Fitting an antibody to a mixed aromatic and acidic surface

The site on this pathogenicity island protein poses a problem of mixed chemistry. Its strands display aromatic rings and aliphatic side chains right beside glutamates, while the adjoining loops carry both positive and negative charges. A binder has to cover the greasy patches without leaving polar groups buried and unpaired.

The binder here is an antibody Fv, followed through a ranked series of designs, each compared with the baseline, the best design up to that point. Every structure and change in binding comes from computational prediction, not from lab measurement. Residues are numbered sequentially along each chain, not by an antibody scheme.

Target sequence: MQAVKEDYNLDEQAQRIGLITGISNEIYYCSISYLSTVYLEYIDNTWTAWRESYIPKLNKRTSYKVIATGSFELVLARLKNYLNYIKRSK

Starting antibody: VH: QVQLQQSGPRLVRPSQTLSLTCAISGDSISSYVYYWSWIRQSPSRGLEWLGRTKVAPVRINDYAVSVKSRITVNPDTSRNQFTLQLNSVTPEDTALYYCARSRVAFRIGPFDYWGQGTLVTVSS VL: QSALTQPASVSGSPGQSITISCTGTSSNIGGYDSVSWYQQHPDKAPKVLLYDVSKRASGVSSRFSGSKSGNTASLTISGLQAEDQADYHCSSYNDDYPYVFGGGTKLTVL

The predicted pose of the binder on its target:
Amino acid sequence: MQAVKEDYNLDEQAQRIGLITGISNEIYYCSISYLSTVYLEYIDNTWTAWRESYIPKLNKRTSYKVIATGSFELVLARLKNYLNYIKRSK
Amino acid sequence: QVQLQQSGPRLVRPSQTLSLTCAISGDSISSYVYYWSWIRQSPSRGLEWLGRTKVAPVRINDYAVSVKSRITVNPDTSRNQFTLQLNSVTPEDTALYYCARSRVAFRIGPFDYWGQGTLVTVSS
Amino acid sequence: QSALTQPASVSGSPGQSITISCTGTSSNIGGYDSVSWYQQHPDKAPKVLLYDVSKRASGVSSRFSGSKSGNTASLTISGLQAEDQADYHCSSYNDDYPYVFGGGTKLTVL
Repeated sequence: MQAVKEDYNLDEQAQRIGLITGISNEIYYCSISYLSTVYLEYIDNTWTAWRESYIPKLNKRTSYKVIATGSFELVLARLKNYLNYIKRSK
Repeated sequence: QVQLQQSGPRLVRPSQTLSLTCAISGDSISSYVYYWSWIRQSPSRGLEWLGRTKVAPVRINDYAVSVKSRITVNPDTSRNQFTLQLNSVTPEDTALYYCARSRVAFRIGPFDYWGQGTLVTVSS
Repeated sequence: QSALTQPASVSGSPGQSITISCTGTSSNIGGYDSVSWYQQHPDKAPKVLLYDVSKRASGVSSRFSGSKSGNTASLTISGLQAEDQADYHCSSYNDDYPYVFGGGTKLTVL
């Protein structure tokens, strides 16, 4: 059995589900509508996927919703499912 | 290295508009992952956040409630800078003004780069 | 007055530990893990020390630590040094105002 060096790049994994690199290994994003952006962020030793929405009628304040928290692999998978769900609802 | 360089007048008369500029080097004002803020400091109120702008992917401006009727923060992508305009100033607006960067973050990221500060005096 | 309450001044001797408190409400410190601490020397801009309650910014000594309990956050400086003499500011996310700051604390090293 050959040992395989894990050659995964977080930037490449995020890109495969349609995310853009903001800061390598720290934050990735994609826009899901005119007023909403999804972020995948490394903070406090944990990955968090969350959505920022801009609310024009409320004096242009932003709002936030957590999608998933955990390991990169777990959160990336949950975020992939979330993005697919959003596509189907259009 | 990211640097924030401030400019603008240091004396403004009451009822006029305070205008300051923050020029950015080592980073882009169009970053998807940073907000660009104005913060002021006075002996009586300490540090006070005034407002922020983000240009991409959608232009967002957020202003503190205390100044929202008088403040405008304008990005200038061609010059990689952003401005503060504060209308109808009074002596209570006398303060040391800073521009600062913060990362887009779920828990509101810290202000990690600051301009050098501009002391603005509002007096007759 | 400032939205967050800090003591106006604290003092300590070289080598001692000191703690600076920052008290808010459930609408800011109590409700969010978004406390930051800034060090400001005279005639200088603030410099971030800690964020997210306890996480040190890049290049910040492990002598600086942070915690919170309920509505009160704390900055602790161990092994106090002369260069620690500065103003210290806390900040937090707030329900109605996205950023609120404390009034600042002047640390004197005797």

Heavy-chain V33->F, in CDR-H1, is predicted to be deleterious. The valine rests against target G22, I23 and I27, whereas the phenylalanine design cannot be placed on the target with confidence. The ring may be too large for this patch, and the valine stays.

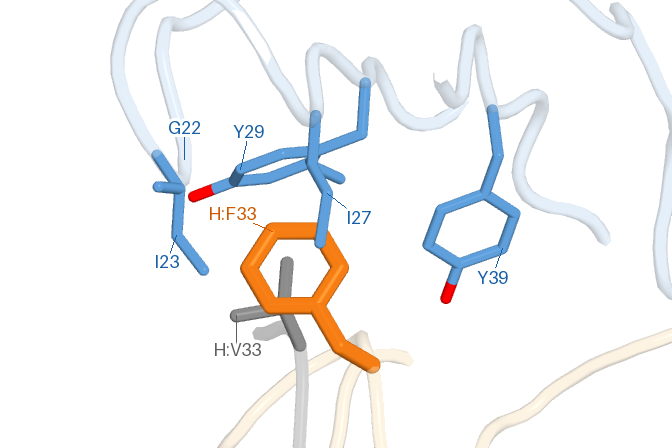
Heavy-chain V33->F near target G22, I23 and I27, with the old side chain in gray, the new one in orange and target residues in blue. These views use one predicted model apiece and draw its polar contacts as dashes; the text follows the consensus of the predictions, so the two can differ.

With heavy-chain Y35->A, also in CDR-H1, the modelled interaction gets stronger. The tyrosine hydrogen-bonds to target E52, while alanine has no lasting partner. Heavy-chain Y34 now meets target I23, and heavy-chain V58 trades target Y34 for target Y54. These contacts do not clearly explain the gain, but the design becomes the baseline.

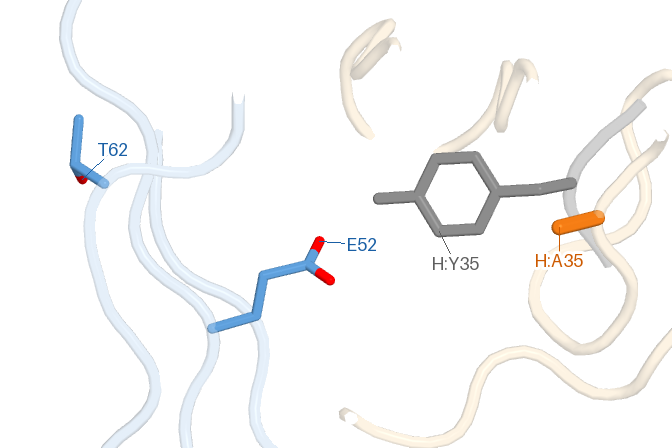
Heavy-chain Y35->A beside target E52 and T62.

Heavy-chain R103->K, in CDR-H3, is predicted to be strongly beneficial. In the baseline, arginine lies against target I23 and I27 and forms a salt bridge with E26. Lysine gives up I27 but pairs with both target E26 and E41, and heavy-chain R107 gains a backbone hydrogen bond to E41. The smaller charged group may fit better among these acids. The lysine is carried forward.

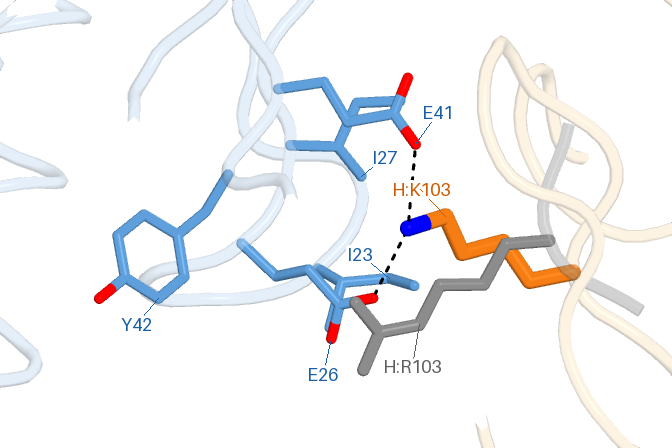
Heavy-chain R103->K among target I23, E26, I27 and E41.

When heavy-chain Y32->V, Y34->Q and P57->L are combined, the modelled interaction gets much weaker. Valine keeps the tyrosine's contact with target Y29 but loses its packing against T37 and its hydrogen bond to S31. Glutamine lets go of target I23, and leucine reaches target S31 where proline only grazed the surface. The antibody shifts, and heavy-chain K103 loses target E41. No single mutation can be blamed, and none is kept.

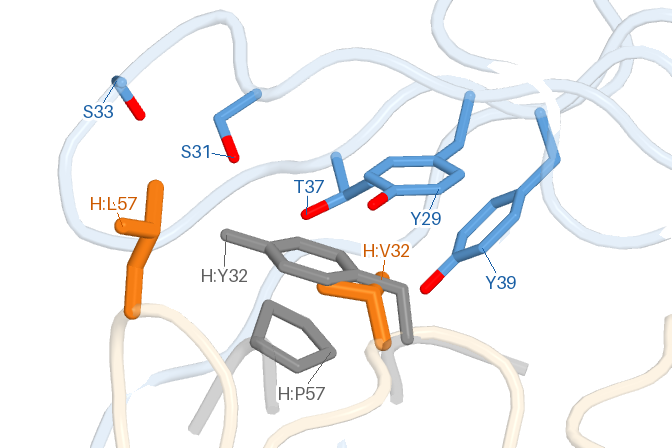
Heavy-chain Y32->V and P57->L with target Y29, S31, T37 and Y39.

Heavy-chain Y32->G on its own is predicted to be deleterious. Glycine only brushes target Y29 and Y39, with nothing to replace the ring's packing or the hydrogen bond to target S31. The antibody shifts, bringing heavy-chain K54 to target Y39 and E52, but heavy-chain K103 and R107 both lose target E41. The gains apparently fall short of the losses, and the baseline stands.

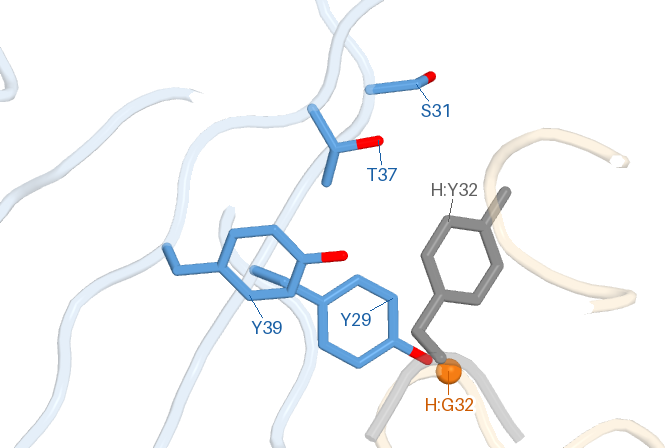
Heavy-chain Y32->G near target Y29, S31, T37 and Y39.

Heavy-chain Y32->G and A35->Y together with light-chain N94->G are predicted to be beneficial. In a shifted pose, heavy-chain G32 exchanges the tyrosine's contacts for a backbone hydrogen bond to target Y39, and the restored heavy-chain Y35 bonds to target E52. Light-chain G94 makes a backbone hydrogen bond to target K60, where asparagine had no stable contact. Heavy-chain R52 also gains bonds to target T62 and Y64, although heavy-chain K103 loses target E41.

The glycines may let the backbone approach more closely, but the credit belongs to the combination: the same position 32 mutation was unfavorable alone, and removing the tyrosine at 35 helped earlier. All three mutations enter the baseline.

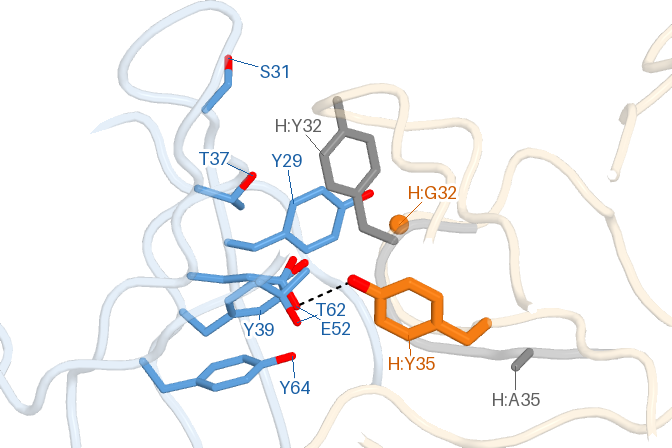
Heavy-chain Y32->G and A35->Y with target Y29, Y39, E52 and T62.

With heavy-chain P57->Y, A105->S and F106->Y, the modelled interaction gets weaker. In this baseline the CDR-H2 proline nestles against target Y29, S31 and T37, and tyrosine retains only S31. Serine adds a hydrogen bond to target E41, which alanine hardly reached, while the new ring at 106 keeps the old one's contacts. Losing the proline is a plausible cause, though this design does not isolate it. The baseline is unchanged.

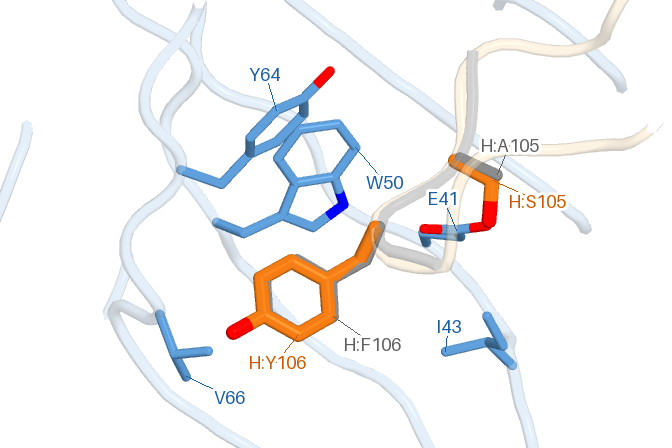
Heavy-chain F106->Y and A105->S beside target E41, W50, Y64 and V66.

The combination of heavy-chain G32->K, Y35->P and R59->Y is predicted to be strongly deleterious. It replaces residues that bond to target Y39 and E52, plus an arginine that skims target Y54. No reliable pose emerges, so contacts cannot explain the result. Crowding at 32 or a backbone distorted by proline are possibilities, and the design is set aside.

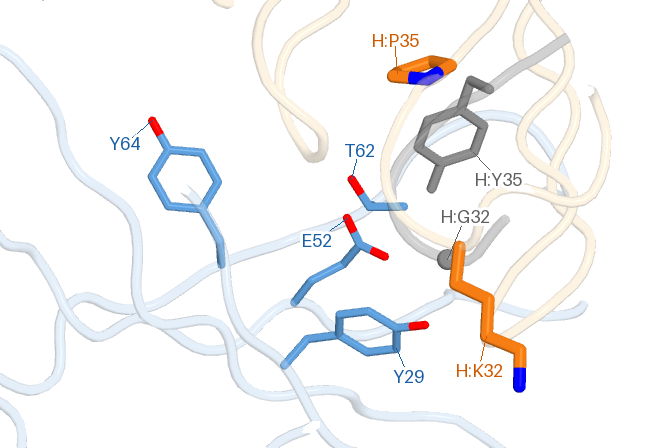
Heavy-chain G32->K and Y35->P with target Y29, E52, T62 and Y64.

Heavy-chain K54->R, R59->W and F106->G make the modelled interaction much weaker. Arginine keeps the lysine's links to target Y39 and E52, and tryptophan finds no steady partner at an already peripheral position. Glycine, however, loses the phenylalanine's packing against target W50, Y64 and V66, along with its backbone hydrogen bond to E41. Uncovering that hydrophobic patch is probably costly, though the other mutations may contribute. None is retained.

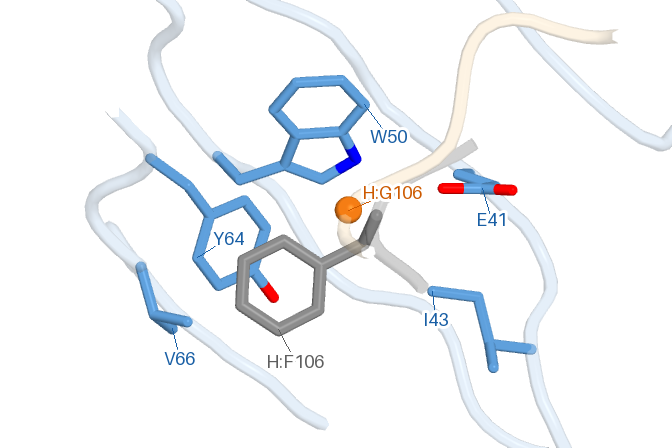
Heavy-chain F106->G over target E41, W50, Y64 and V66.

Heavy-chain P57->A is predicted to be deleterious. Alanine holds none of the proline's contacts with target Y29, S31 and T37, and neighboring heavy-chain V58 loses target L35 and S36. This suggests that proline both supplies surface and shapes the loop, and it stays in the baseline.

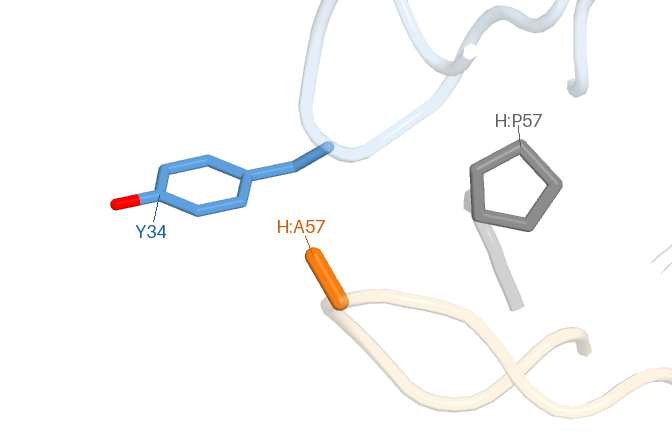
Heavy-chain P57->A near target Y34, with the old binder laid onto the new pose.

With heavy-chain P57->S, the modelled interaction gets weaker. Serine hydrogen-bonds to target S31 but lacks the proline's packing, and the backbone bond from heavy-chain G32 to target Y39 disappears. A polar contact seems a poor exchange for the ring's fit, so the baseline holds.

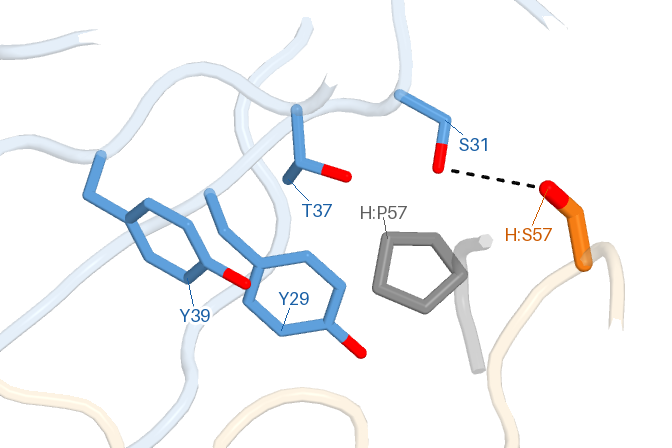
Heavy-chain P57->S beside target Y29, S31, T37 and Y39.

Heavy-chain K54->R alone is predicted to be deleterious. Both side chains hydrogen-bond to target Y39 and form a salt bridge with E52, so the local contacts offer no explanation. Farther along, heavy-chain V58, N61 and V65 lose contacts with target Y54, R61 and N59, respectively. The bulkier arginine may nudge this stretch out of place. Lysine remains.

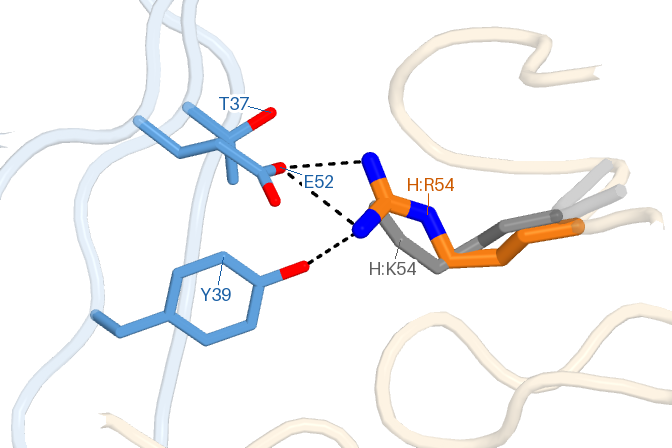
Heavy-chain K54->R with target T37, Y39 and E52.

Combining heavy-chain Y35->H, P57->L and N61->Q weakens the modelled interaction. Histidine falls short of the tyrosine's hydrogen bond to target E52. Leucine keeps target S31 but swaps Y29 and T37 for target S33 and Y34, and glutamine loses the asparagine's backbone bonds to target Y54 and R61. Any of these could matter, and none is carried forward.

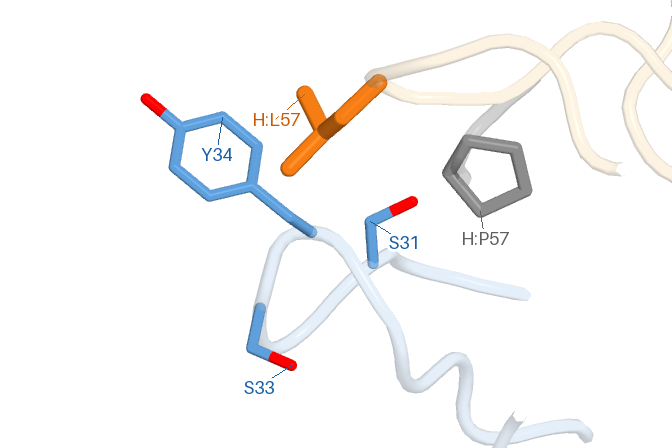
Heavy-chain P57->L near target S31, S33 and Y34, with the old binder laid onto the new pose.

Heavy-chain N61->L is predicted to be neutral. Leucine makes the same backbone hydrogen bonds to target Y54 and R61 as asparagine. A contact made through the main chain can evidently tolerate a very different side chain, provided the backbone stays put. The baseline keeps asparagine.

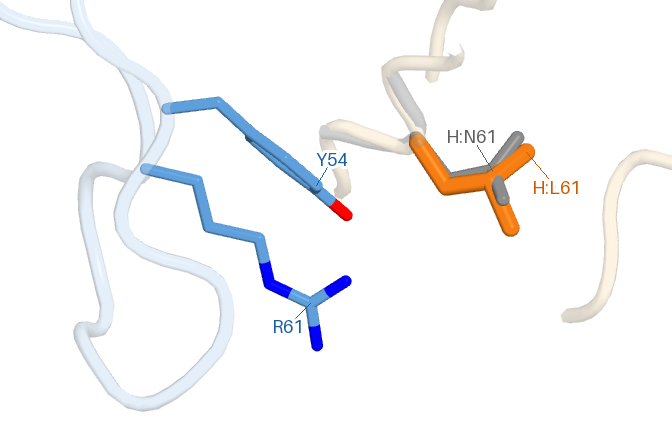
Heavy-chain N61->L beside target Y54 and R61.

With heavy-chain N61->P, K103->Q and R107->T, the modelled interaction gets far weaker. The design has no trustworthy pose, so any explanation rests on the old contacts. Proline lacks a backbone NH, at a position whose backbone bonds to target Y54 and R61. The other mutations remove the positive charges that pair with target E26 and D44. The baseline stands.

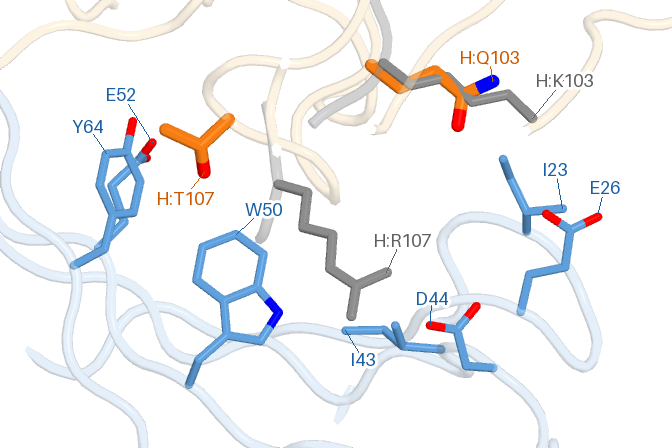
Heavy-chain R107->T and K103->Q near target I23, E26 and D44, with the variant laid onto the earlier design's pose.

Heavy-chain P57->Q is predicted to be deleterious. Glutamine touches target I20 and S31 and hydrogen-bonds to both the backbone and side chain of S31, but gives up Y29 and T37. Heavy-chain G32 also loses its bond to target Y39, and heavy-chain V58 leaves target L35 and S36. New bonds at one residue apparently cannot repay these wider losses, and proline is kept.

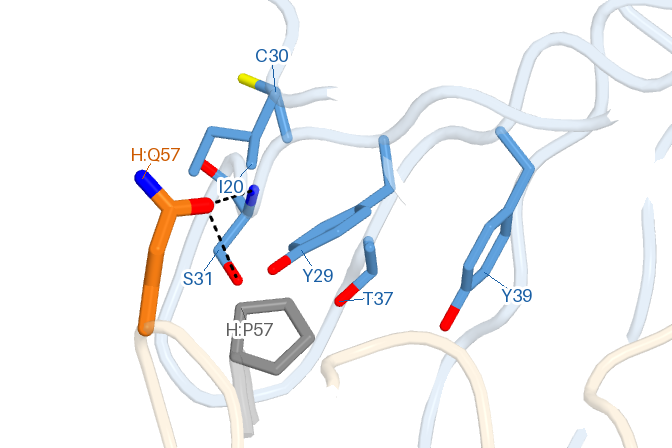
Heavy-chain P57->Q among target I20, Y29, S31 and T37.

Heavy-chain Y34->M leaves the modelled interaction about the same. Tyrosine and methionine each make only glancing contact with target I23, so there is probably little to gain or lose in this pose. The baseline keeps tyrosine.

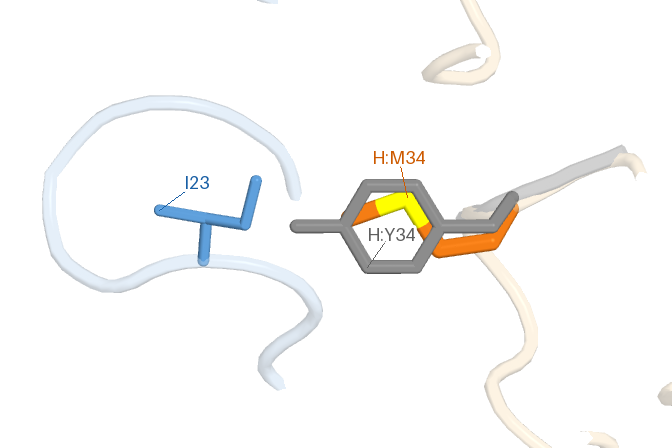
Heavy-chain Y34->M beside target I23.

The best design overall carries heavy-chain Y32->G and R103->K and light-chain N94->G, with heavy-chain Y35 back in its starting form. Its modelled interaction is far stronger than the starting antibody's, and its interface is predicted with confidence.

Final antibody: VH: QVQLQQSGPRLVRPSQTLSLTCAISGDSISSGVYYWSWIRQSPSRGLEWLGRTKVAPVRINDYAVSVKSRITVNPDTSRNQFTLQLNSVTPEDTALYYCARSKVAFRIGPFDYWGQGTLVTVSS VL: QSALTQPASVSGSPGQSITISCTGTSSNIGGYDSVSWYQQHPDKAPKVLLYDVSKRASGVSSRFSGSKSGNTASLTISGLQAEDQADYHCSSYGDDYPYVFGGGTKLTVL

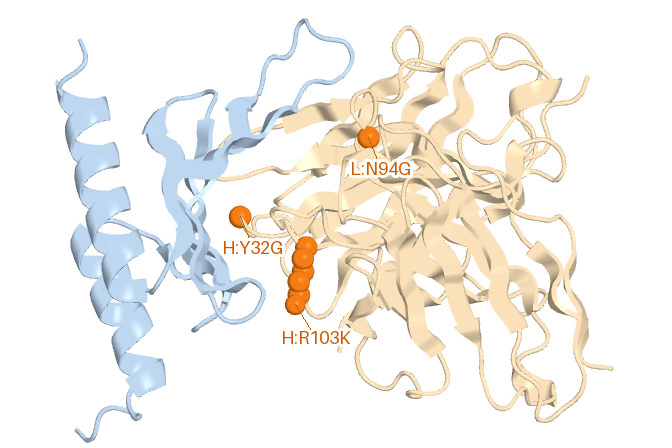
The whole final complex, with the target in pale blue, the binder in pale orange and side chains that differ from the start as orange spheres.

The predictions favor a binder that matches each hydrophobic patch with a side chain of suitable size. That means a compact valine at heavy-chain 33 against target G22, I23 and I27, and probably an aromatic ring at heavy-chain 106 over target W50, Y64 and V66. It also means proline at heavy-chain 57 against target Y29, S31 and T37, where alanine, serine and glutamine each fare worse.

Around those patches, positive charges answer the target's acids. Lysine is favored over arginine at heavy-chain 103 and 54, facing target E26 and E52, while heavy-chain R107 pairs with target D44. Glycines at heavy-chain 32 and light-chain 94 are favored as a set with tyrosine at heavy-chain 35, bonding to target Y39, K60 and E52, respectively. Heavy-chain 34 tolerates methionine, and heavy-chain 61 tolerates leucine with its backbone bonds intact. The predictions argue against a bulky ring at heavy-chain 33, against trading the proline's packing for hydrogen bonds, and against combinations that strip CDR-H3 of its ring or charges or put proline at hydrogen-bonding positions.